# A minibinder against a bacterial MmcQ-like protein

## The starting design and how it sits

The target was an MmcQ-like protein from bacteria, and the binder was a 71-residue minibinder built from three helices. Structures and binding verdicts alike were computed; nothing here was measured in the laboratory.

Target sequence: MDRAGVGKVCLALPGVTLDHPFGEDHDTYKVGGKMFAMVGGHGGVSFKVSDIAYEVLTDTGRAAPAPYMARAKWVHLSDPADWPDDELAEHLATAHGLVAGKLTRKARAELGLS

Starting binder sequence: NSGEKSEDERIEDQFNRIADVMSIMRKSKDPQVRKYWREIKSMLLKGVDIDKVAKEAIKLKKKAIKILAAQ

The predicted pose of the binder on its target:
């Protein structure tokens, strides 16, 4: 999928907002005000993963450690079209769930996620 | 549920804090506030330590609030 495809997947998830803190050409997808995925100006995508997925994806070279966010278990894809659409969509939904799961009980209730 | 990932949460919190500040600044029409946004972005592009970037972002946010309140 491309940048527009990533956006469609992310915005279909519950409680998602789009913001551009890093520039007009940098899409940042948030749940409860917390980032879970980003699309850079050149179409690369970064997203949160589990500890296990981080090790597998980076060890196999399927994804790179994300700049700044590697210690928080974020990975980076230079081209999201290199992955099957259903696999990337599943990872974006998982990223959303990982971040939403760390929100306060109050925040999840306000978003209809609790 | 796992409090054992405090460093993970700390890094995420710092980056989210920087992003929140930059979102406010980017939406401003004030030239000086937009200059603060460019300064924070420059630190990120240079690979400045995330804790230093967050500290500077909070400092610049306080200056931006004073500018906007004086209008």

Helix 1 of the binder supplied most of the modelled interface. At one end, binder Glu7 and Glu12 formed salt bridges with a basic part of the target: Glu7 with Arg71, and Glu12 with Lys48 and Lys102. In the middle, binder Phe15, Ala19 and Met22 packed around target Phe22, with Pro21 and Met35 close by. Further along, binder Asp20 paired with target Lys30, and binder Lys27 with target Asp19.

Helix 2 added Trp37 and Lys41, whose side chains hydrogen-bonded to the target backbone at Pro21 and Phe22 respectively. Binder Leu44 packed on target Phe22 and Tyr68, and Ile50, at the start of helix 3, also rested on Tyr68.

Each variant below was built on the template, meaning the best design at that point.

## V53I

Val53, in helix 3 of the binder, made only marginal contact with target Tyr68. The substitution kept the side chain hydrophobic and made it slightly larger.

The V53I variant was predicted to leave this binder about as able to bind the target, so the template stayed as it was. Ile53 packed more fully on Tyr68, but the extra contact at this edge of the interface apparently counted for little.

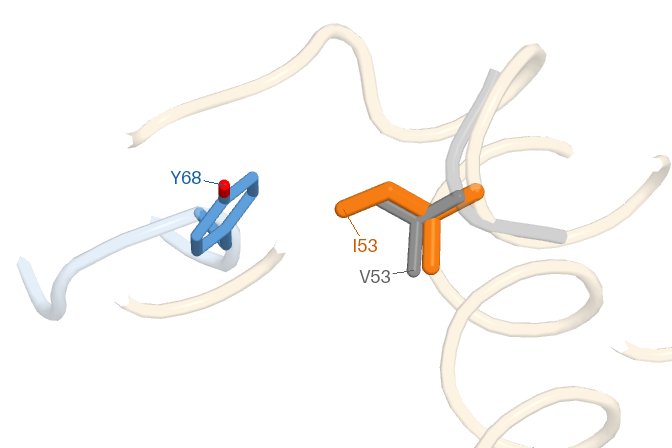
Close-up of V53I beside target Tyr68, with the old side chain in gray, the new one in orange and the target residue in blue. Throughout, dashed lines are the polar contacts of just the one model drawn; only those that persist from model to model count as bonds in the text.

## D8E

Asp8, in helix 1, packed on target Ala72 but also lay close to target Asp51, which carries the same negative charge. D8E kept the charge and lengthened the side chain.

D8E was predicted to strengthen binding to the target, and it was carried forward into the template. Glu8 formed salt bridges with target Lys48 and Lys102 while still packing on Ala72. It remained near Asp51, so the likely benefit was the added pairing with the two lysines, not relief from the like charge. Binder Ile11 also gained contact with target Met69.

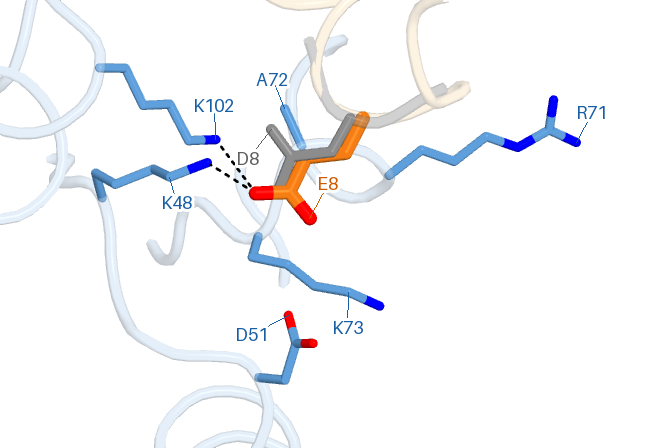
Close-up of D8E with target residues Lys48, Asp51, Arg71, Ala72, Lys73 and Lys102.

## F15M and K66A

This variant carried two substitutions. Phe15, in the middle of helix 1, packed on target Phe22, Met35, Met38 and Met69. Lys66, in helix 3, had no steady contact with the target.

Carrying F15M and K66A, the binder was predicted to form a stronger interaction with the target than the template did, and both changes were carried forward. Met15 packed on Phe22, Tyr68 and Met69, while Ala66 still touched nothing on the target. Methionine preserved the hydrophobic character of the site, but the exchange of contacts does not by itself explain the gain, and the two substitutions were not tested apart.

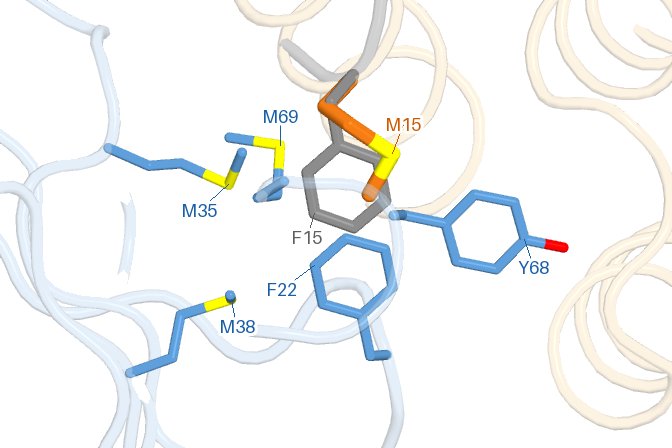
Close-up of F15M with target residues Phe22, Met35, Met38, Tyr68 and Met69.

## E12P and L44W

Glu12, in helix 1, packed on target Lys48 and Ala72 and formed salt bridges with Lys48 and Lys102. Leu44, in helix 2, packed on target Phe22 and Tyr68, and its backbone hydrogen-bonded to Tyr68. The variant changed both.

Its predicted grip on the target was much looser than before, and the template was kept. Pro12 packed on Met69 and Ala72 but could form no salt bridge. Trp44 retained the Leu44 contacts and added His26. Elsewhere, binder Glu8 lost its pairing with Lys102, and binder Lys27 lost Asp19. Lost charge pairing is a plausible cause, though the pair cannot be separated.

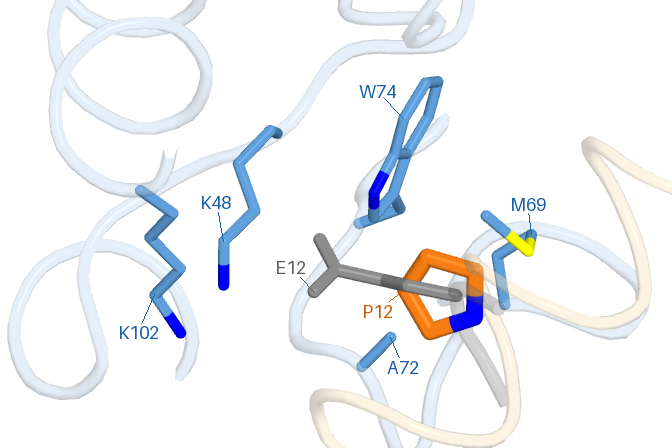
Close-up of E12P with target residues Lys48, Met69, Ala72, Trp74 and Lys102.

## K35S

Lys35, in helix 2, had no steady contact with the target. K35S exchanged a charged side chain for a small polar one.

The prediction was that, if K35S went ahead, the template would be roughly matched as a binder of the target, not surpassed. It was not adopted. Ser35 made no steady contact either, which fits a position outside the interface.

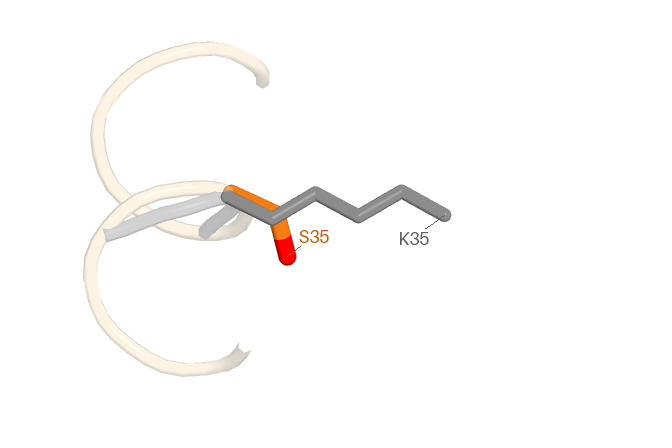
Close-up of K35S, where no target residue is near enough to be drawn.

## E8D

This substitution returned position 8 to the shorter acid. In the template, Glu8 formed salt bridges with target Lys48 and Lys102 and packed on Ala72, with Asp51 nearby.

E8D, compared with the template, was predicted to reduce affinity for the target, and Glu8 was retained. Asp8 kept the Ala72 packing and the unfavorable closeness to Asp51 but lost both salt bridges. Binder Glu12 gained a hydrogen bond to target Trp74, which evidently did not compensate. The shorter side chain probably could not maintain the lysine pairing.

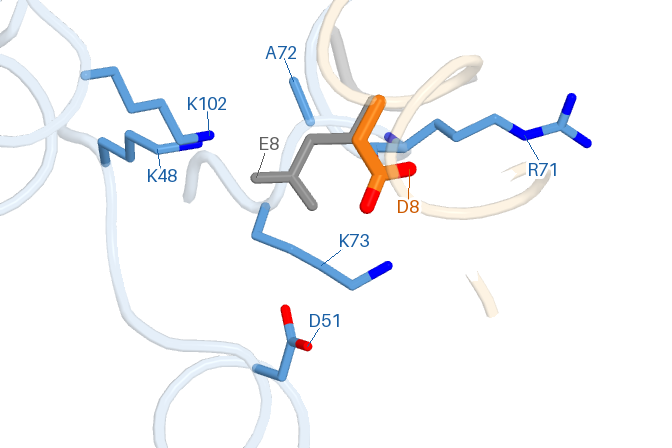
Close-up of E8D with target residues Lys48, Asp51, Arg71, Ala72, Lys73 and Lys102.

## V53I on the updated template

The helix 3 substitution was tried again, now alongside Glu8, Met15 and Ala66. Val53 still made only slight contact with target Tyr68.

The V53I variant was again predicted to leave the binder about as able to bind the target, and the template did not change. Ile53 packed on Tyr68 as it had before. The added hydrophobic contact seems to have been too peripheral to matter on either background.

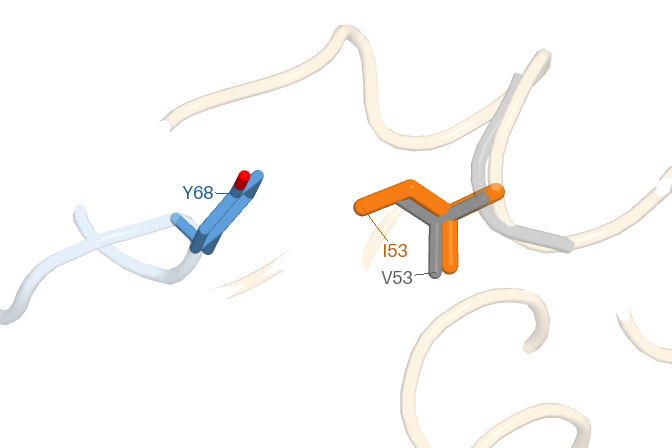
Close-up of V53I on the updated template, with target Tyr68.

## I11T

Ile11, in helix 1, packed on target Met69, Arg71 and Ala72. I11T replaced it with a smaller, more polar side chain.

I11T was predicted to leave binding to the target about unchanged, so Ile11 stayed. Thr11 kept its packing on Arg71 and Ala72 but gave up Met69. That single hydrophobic contact was probably not critical.

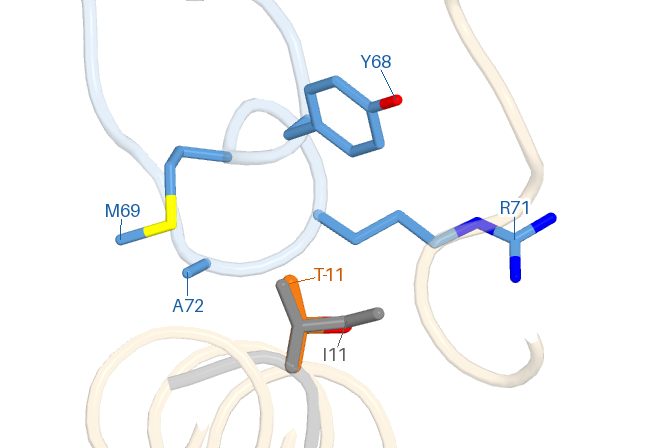
Close-up of I11T with target residues Tyr68, Met69, Arg71 and Ala72.

## K41L and M43Y

Both substitutions fell in helix 2. The Lys41 side chain hydrogen-bonded to the target backbone at Phe22, while Met43 only grazed target Tyr68.

Carrying K41L and M43Y, the binder was predicted to form a far weaker interaction with the target than the template did, and neither change was kept. The model could not place the variant reliably, so its new contacts cannot be described. Leucine's side chain cannot hydrogen-bond, which may have contributed, but the effect of Tyr43 remains unknown.

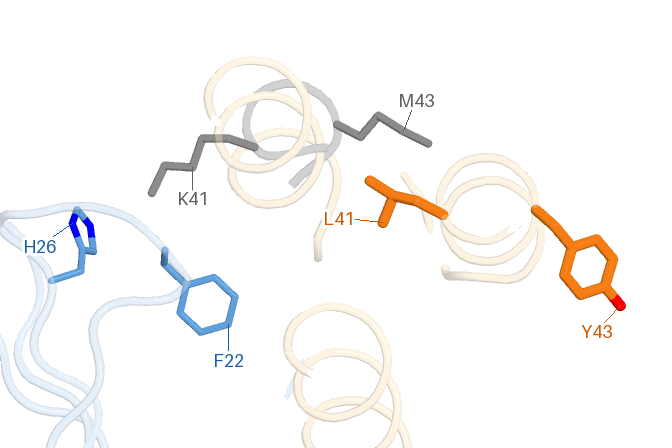
Close-up of K41L and M43Y, with the variant laid onto the earlier design's pose, near target Phe22 and His26.

## E8L and E12D

Glu8 and Glu12 both formed salt bridges with target Lys48 and Lys102. Glu8 also packed on Ala72, and Glu12 on Lys48 and Ala72. This variant made position 8 hydrophobic and shortened the acid at position 12.

The variant's predicted grip on the target was much looser than before, and the template stood. Leu8 packed only on target Lys73. Asp12 preserved both salt bridges but lost its packing, and binder Glu7 lost its pairing with Arg71. Removing a negative charge beside these basic residues was probably costly, although E12D may have contributed.

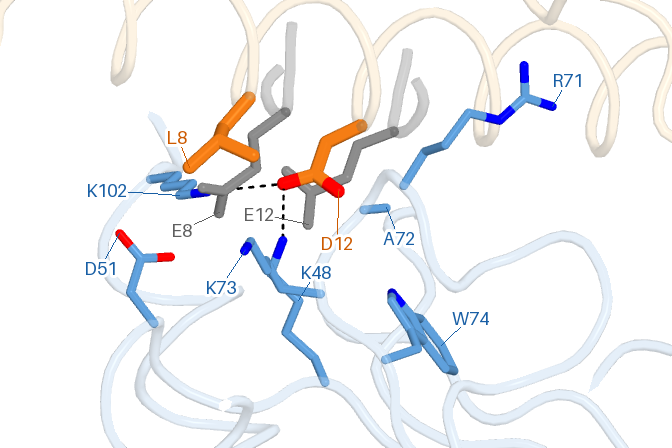
Close-up of E8L and E12D with target residues Lys48, Asp51, Arg71, Ala72, Lys73, Trp74 and Lys102.

## S23R

Ser23, in helix 1, hydrogen-bonded to target Asp19 and packed on Pro21. S23R introduced a long, positively charged side chain.

The prediction was that, if S23R went ahead, the template would remain the better binder of the target; Ser23 was therefore kept. Arg23 did form a salt bridge with Asp19, but it also sat near the like-charged Lys30. Binder Asp20 lost its pairing with Lys30, and binder Lys27 lost Asp19. The new salt bridge probably came at the expense of the existing ones.

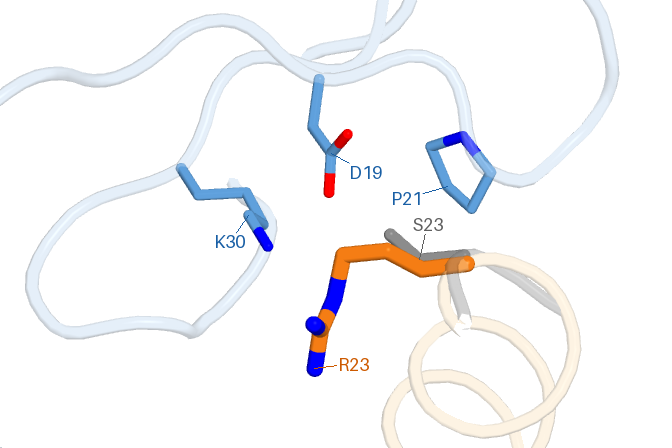
Close-up of S23R with target residues Asp19, Pro21 and Lys30.

## E4Y and M43I

In the template, Glu4, near the start of helix 1, formed a salt bridge with target Lys73. Met43, in helix 2, made slight contact with Tyr68. Both were replaced.

Together, E4Y and M43I were predicted to reduce affinity for the target relative to the template, and neither was adopted. Tyr4 and Ile43 made no steady contact with the target. Loss of the Glu4 charge pair is the likelier cause, but the two substitutions were not separated.

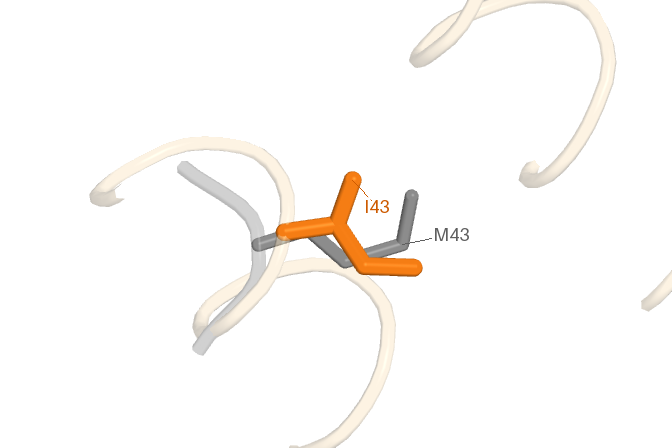
Close-up of M43I, where no target residue is near enough to be drawn.

## E4L and E12L

This variant replaced two acids in helix 1 with leucine. Glu4 paired with target Lys73; Glu12 paired with Lys48 and Lys102 and packed on Lys48 and Ala72.

The variant was thought to leave this binder less able to bind the target, and the template was retained. Leu4 had no steady contact, while Leu12 packed on Ala72 and Trp74. Binder Glu9 gained a salt bridge with Lys102. Even so, the prediction suggests that hydrophobic packing did not make up for the lost negative charges.

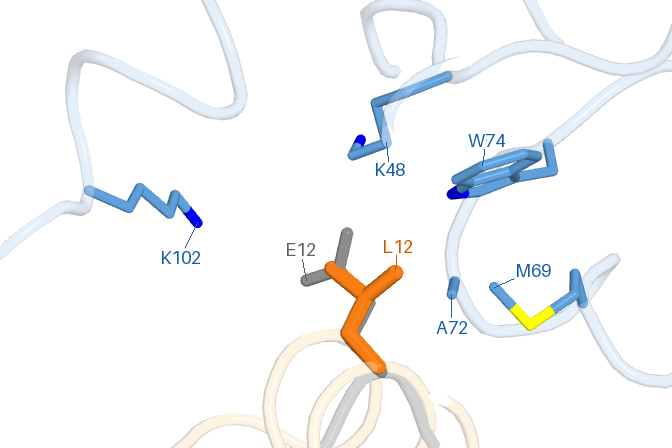
Close-up of E12L with target residues Lys48, Met69, Ala72, Trp74 and Lys102.

## G3P

Gly3, near the beginning of helix 1, had no steady contact with the target. G3P put a more rigid residue there.

G3P was predicted to leave binding to the target about unchanged, and Gly3 stayed. Pro3 did not touch the target steadily either, consistent with a site that contributes little directly.

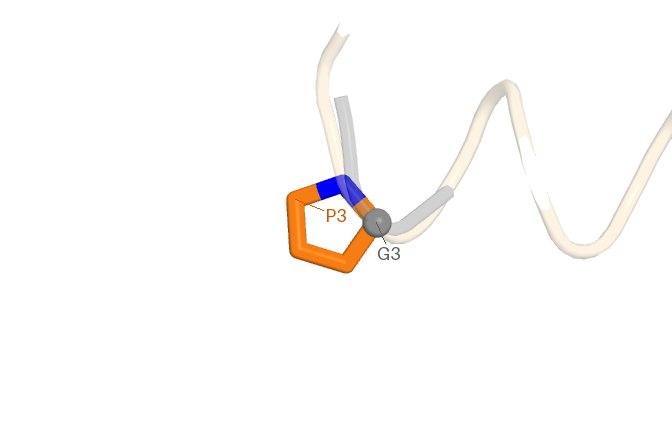
Close-up of G3P, where no target residue is near enough to be drawn.

## R17E

Arg17 lay in helix 1 but had no steady contact with the target. R17E reversed its charge.

Carrying R17E, the binder was predicted to form an interaction with the target that roughly matched the template's, and the substitution was not carried forward. Glu17 also lacked steady contact, so the charge reversal probably had no close partner to affect.

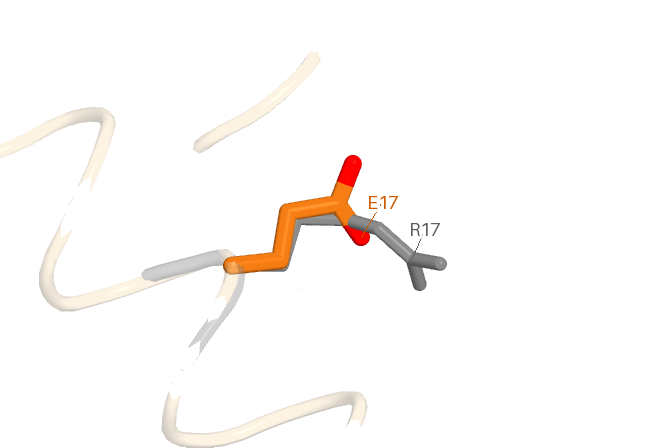
Close-up of R17E, where no target residue is near enough to be drawn.

## S23N and G47W

Ser23 hydrogen-bonded to target Asp19 and packed on Pro21. Gly47, in the loop after helix 2, only brushed Tyr68. This variant enlarged both residues.

Its predicted grip on the target was looser than before, and the template was left alone. Asn23 packed on Asp19 and Pro21 without the hydrogen bond, while Trp47 packed on Pro67 and Tyr68. Binder Asp20 lost its pairing with Lys30, and Arg26 lost its packing on Glu24. These polar losses may have outweighed the aromatic contact, but neither substitution can be blamed alone.

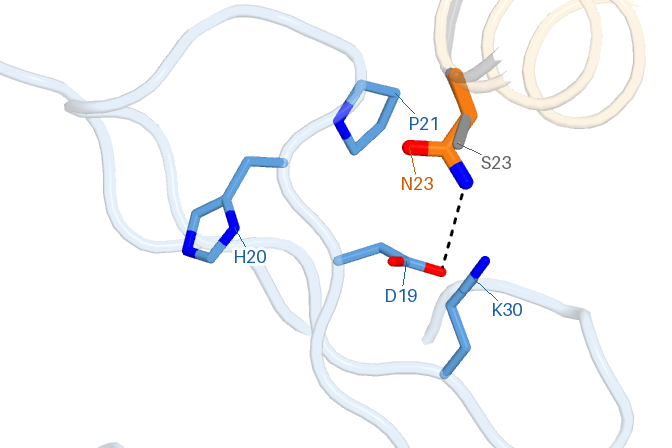
Close-up of S23N with target residues Asp19, His20, Pro21 and Lys30.

## The resulting design

The best design overall was the one carrying D8E, F15M and K66A. It was predicted to bind far better than the starting design, and its modelled interface was confident.

Final binder sequence: NSGEKSEEERIEDQMNRIADVMSIMRKSKDPQVRKYWREIKSMLLKGVDIDKVAKEAIKLKKKAIAILAAQ

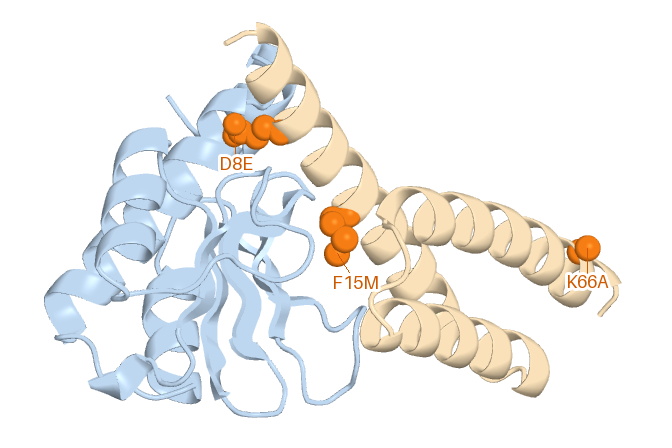
The whole final complex, with the target in pale blue, the binder in pale orange and the side chains that differ from the start shown as orange spheres.

## What this target wants from a binder

The predictions favor an acidic first half of helix 1, facing target Lys48, Arg71, Lys73 and Lys102. Position 8 gave the clearest lesson: glutamate was preferred to aspartate in both directions. Glutamate also looks best at positions 4 and 12, where every replacement accompanied a weaker prediction, though always in a paired variant.

Around target Phe22, Tyr68 and Met69, the binder needs hydrophobic side chains. Methionine at position 15 was part of a favorable pair, but its own contribution is unproven. Position 23 favors a small serine: arginine alone was predicted to be worse, as was asparagine in combination with G47W. Both variants also lost the neighboring salt bridge between binder Asp20 and target Lys30.

Lys41 is best kept for its hydrogen bond to the target backbone, with the caution that its only replacement came alongside M43Y. Positions 3, 17, 35 and 53 tolerated the changes tried, as did position 11 with threonine, so they offer room for other design needs. The main things to avoid are removing acids that face the target's basic residues and adding bulk or positive charge near Asp19 and Lys30.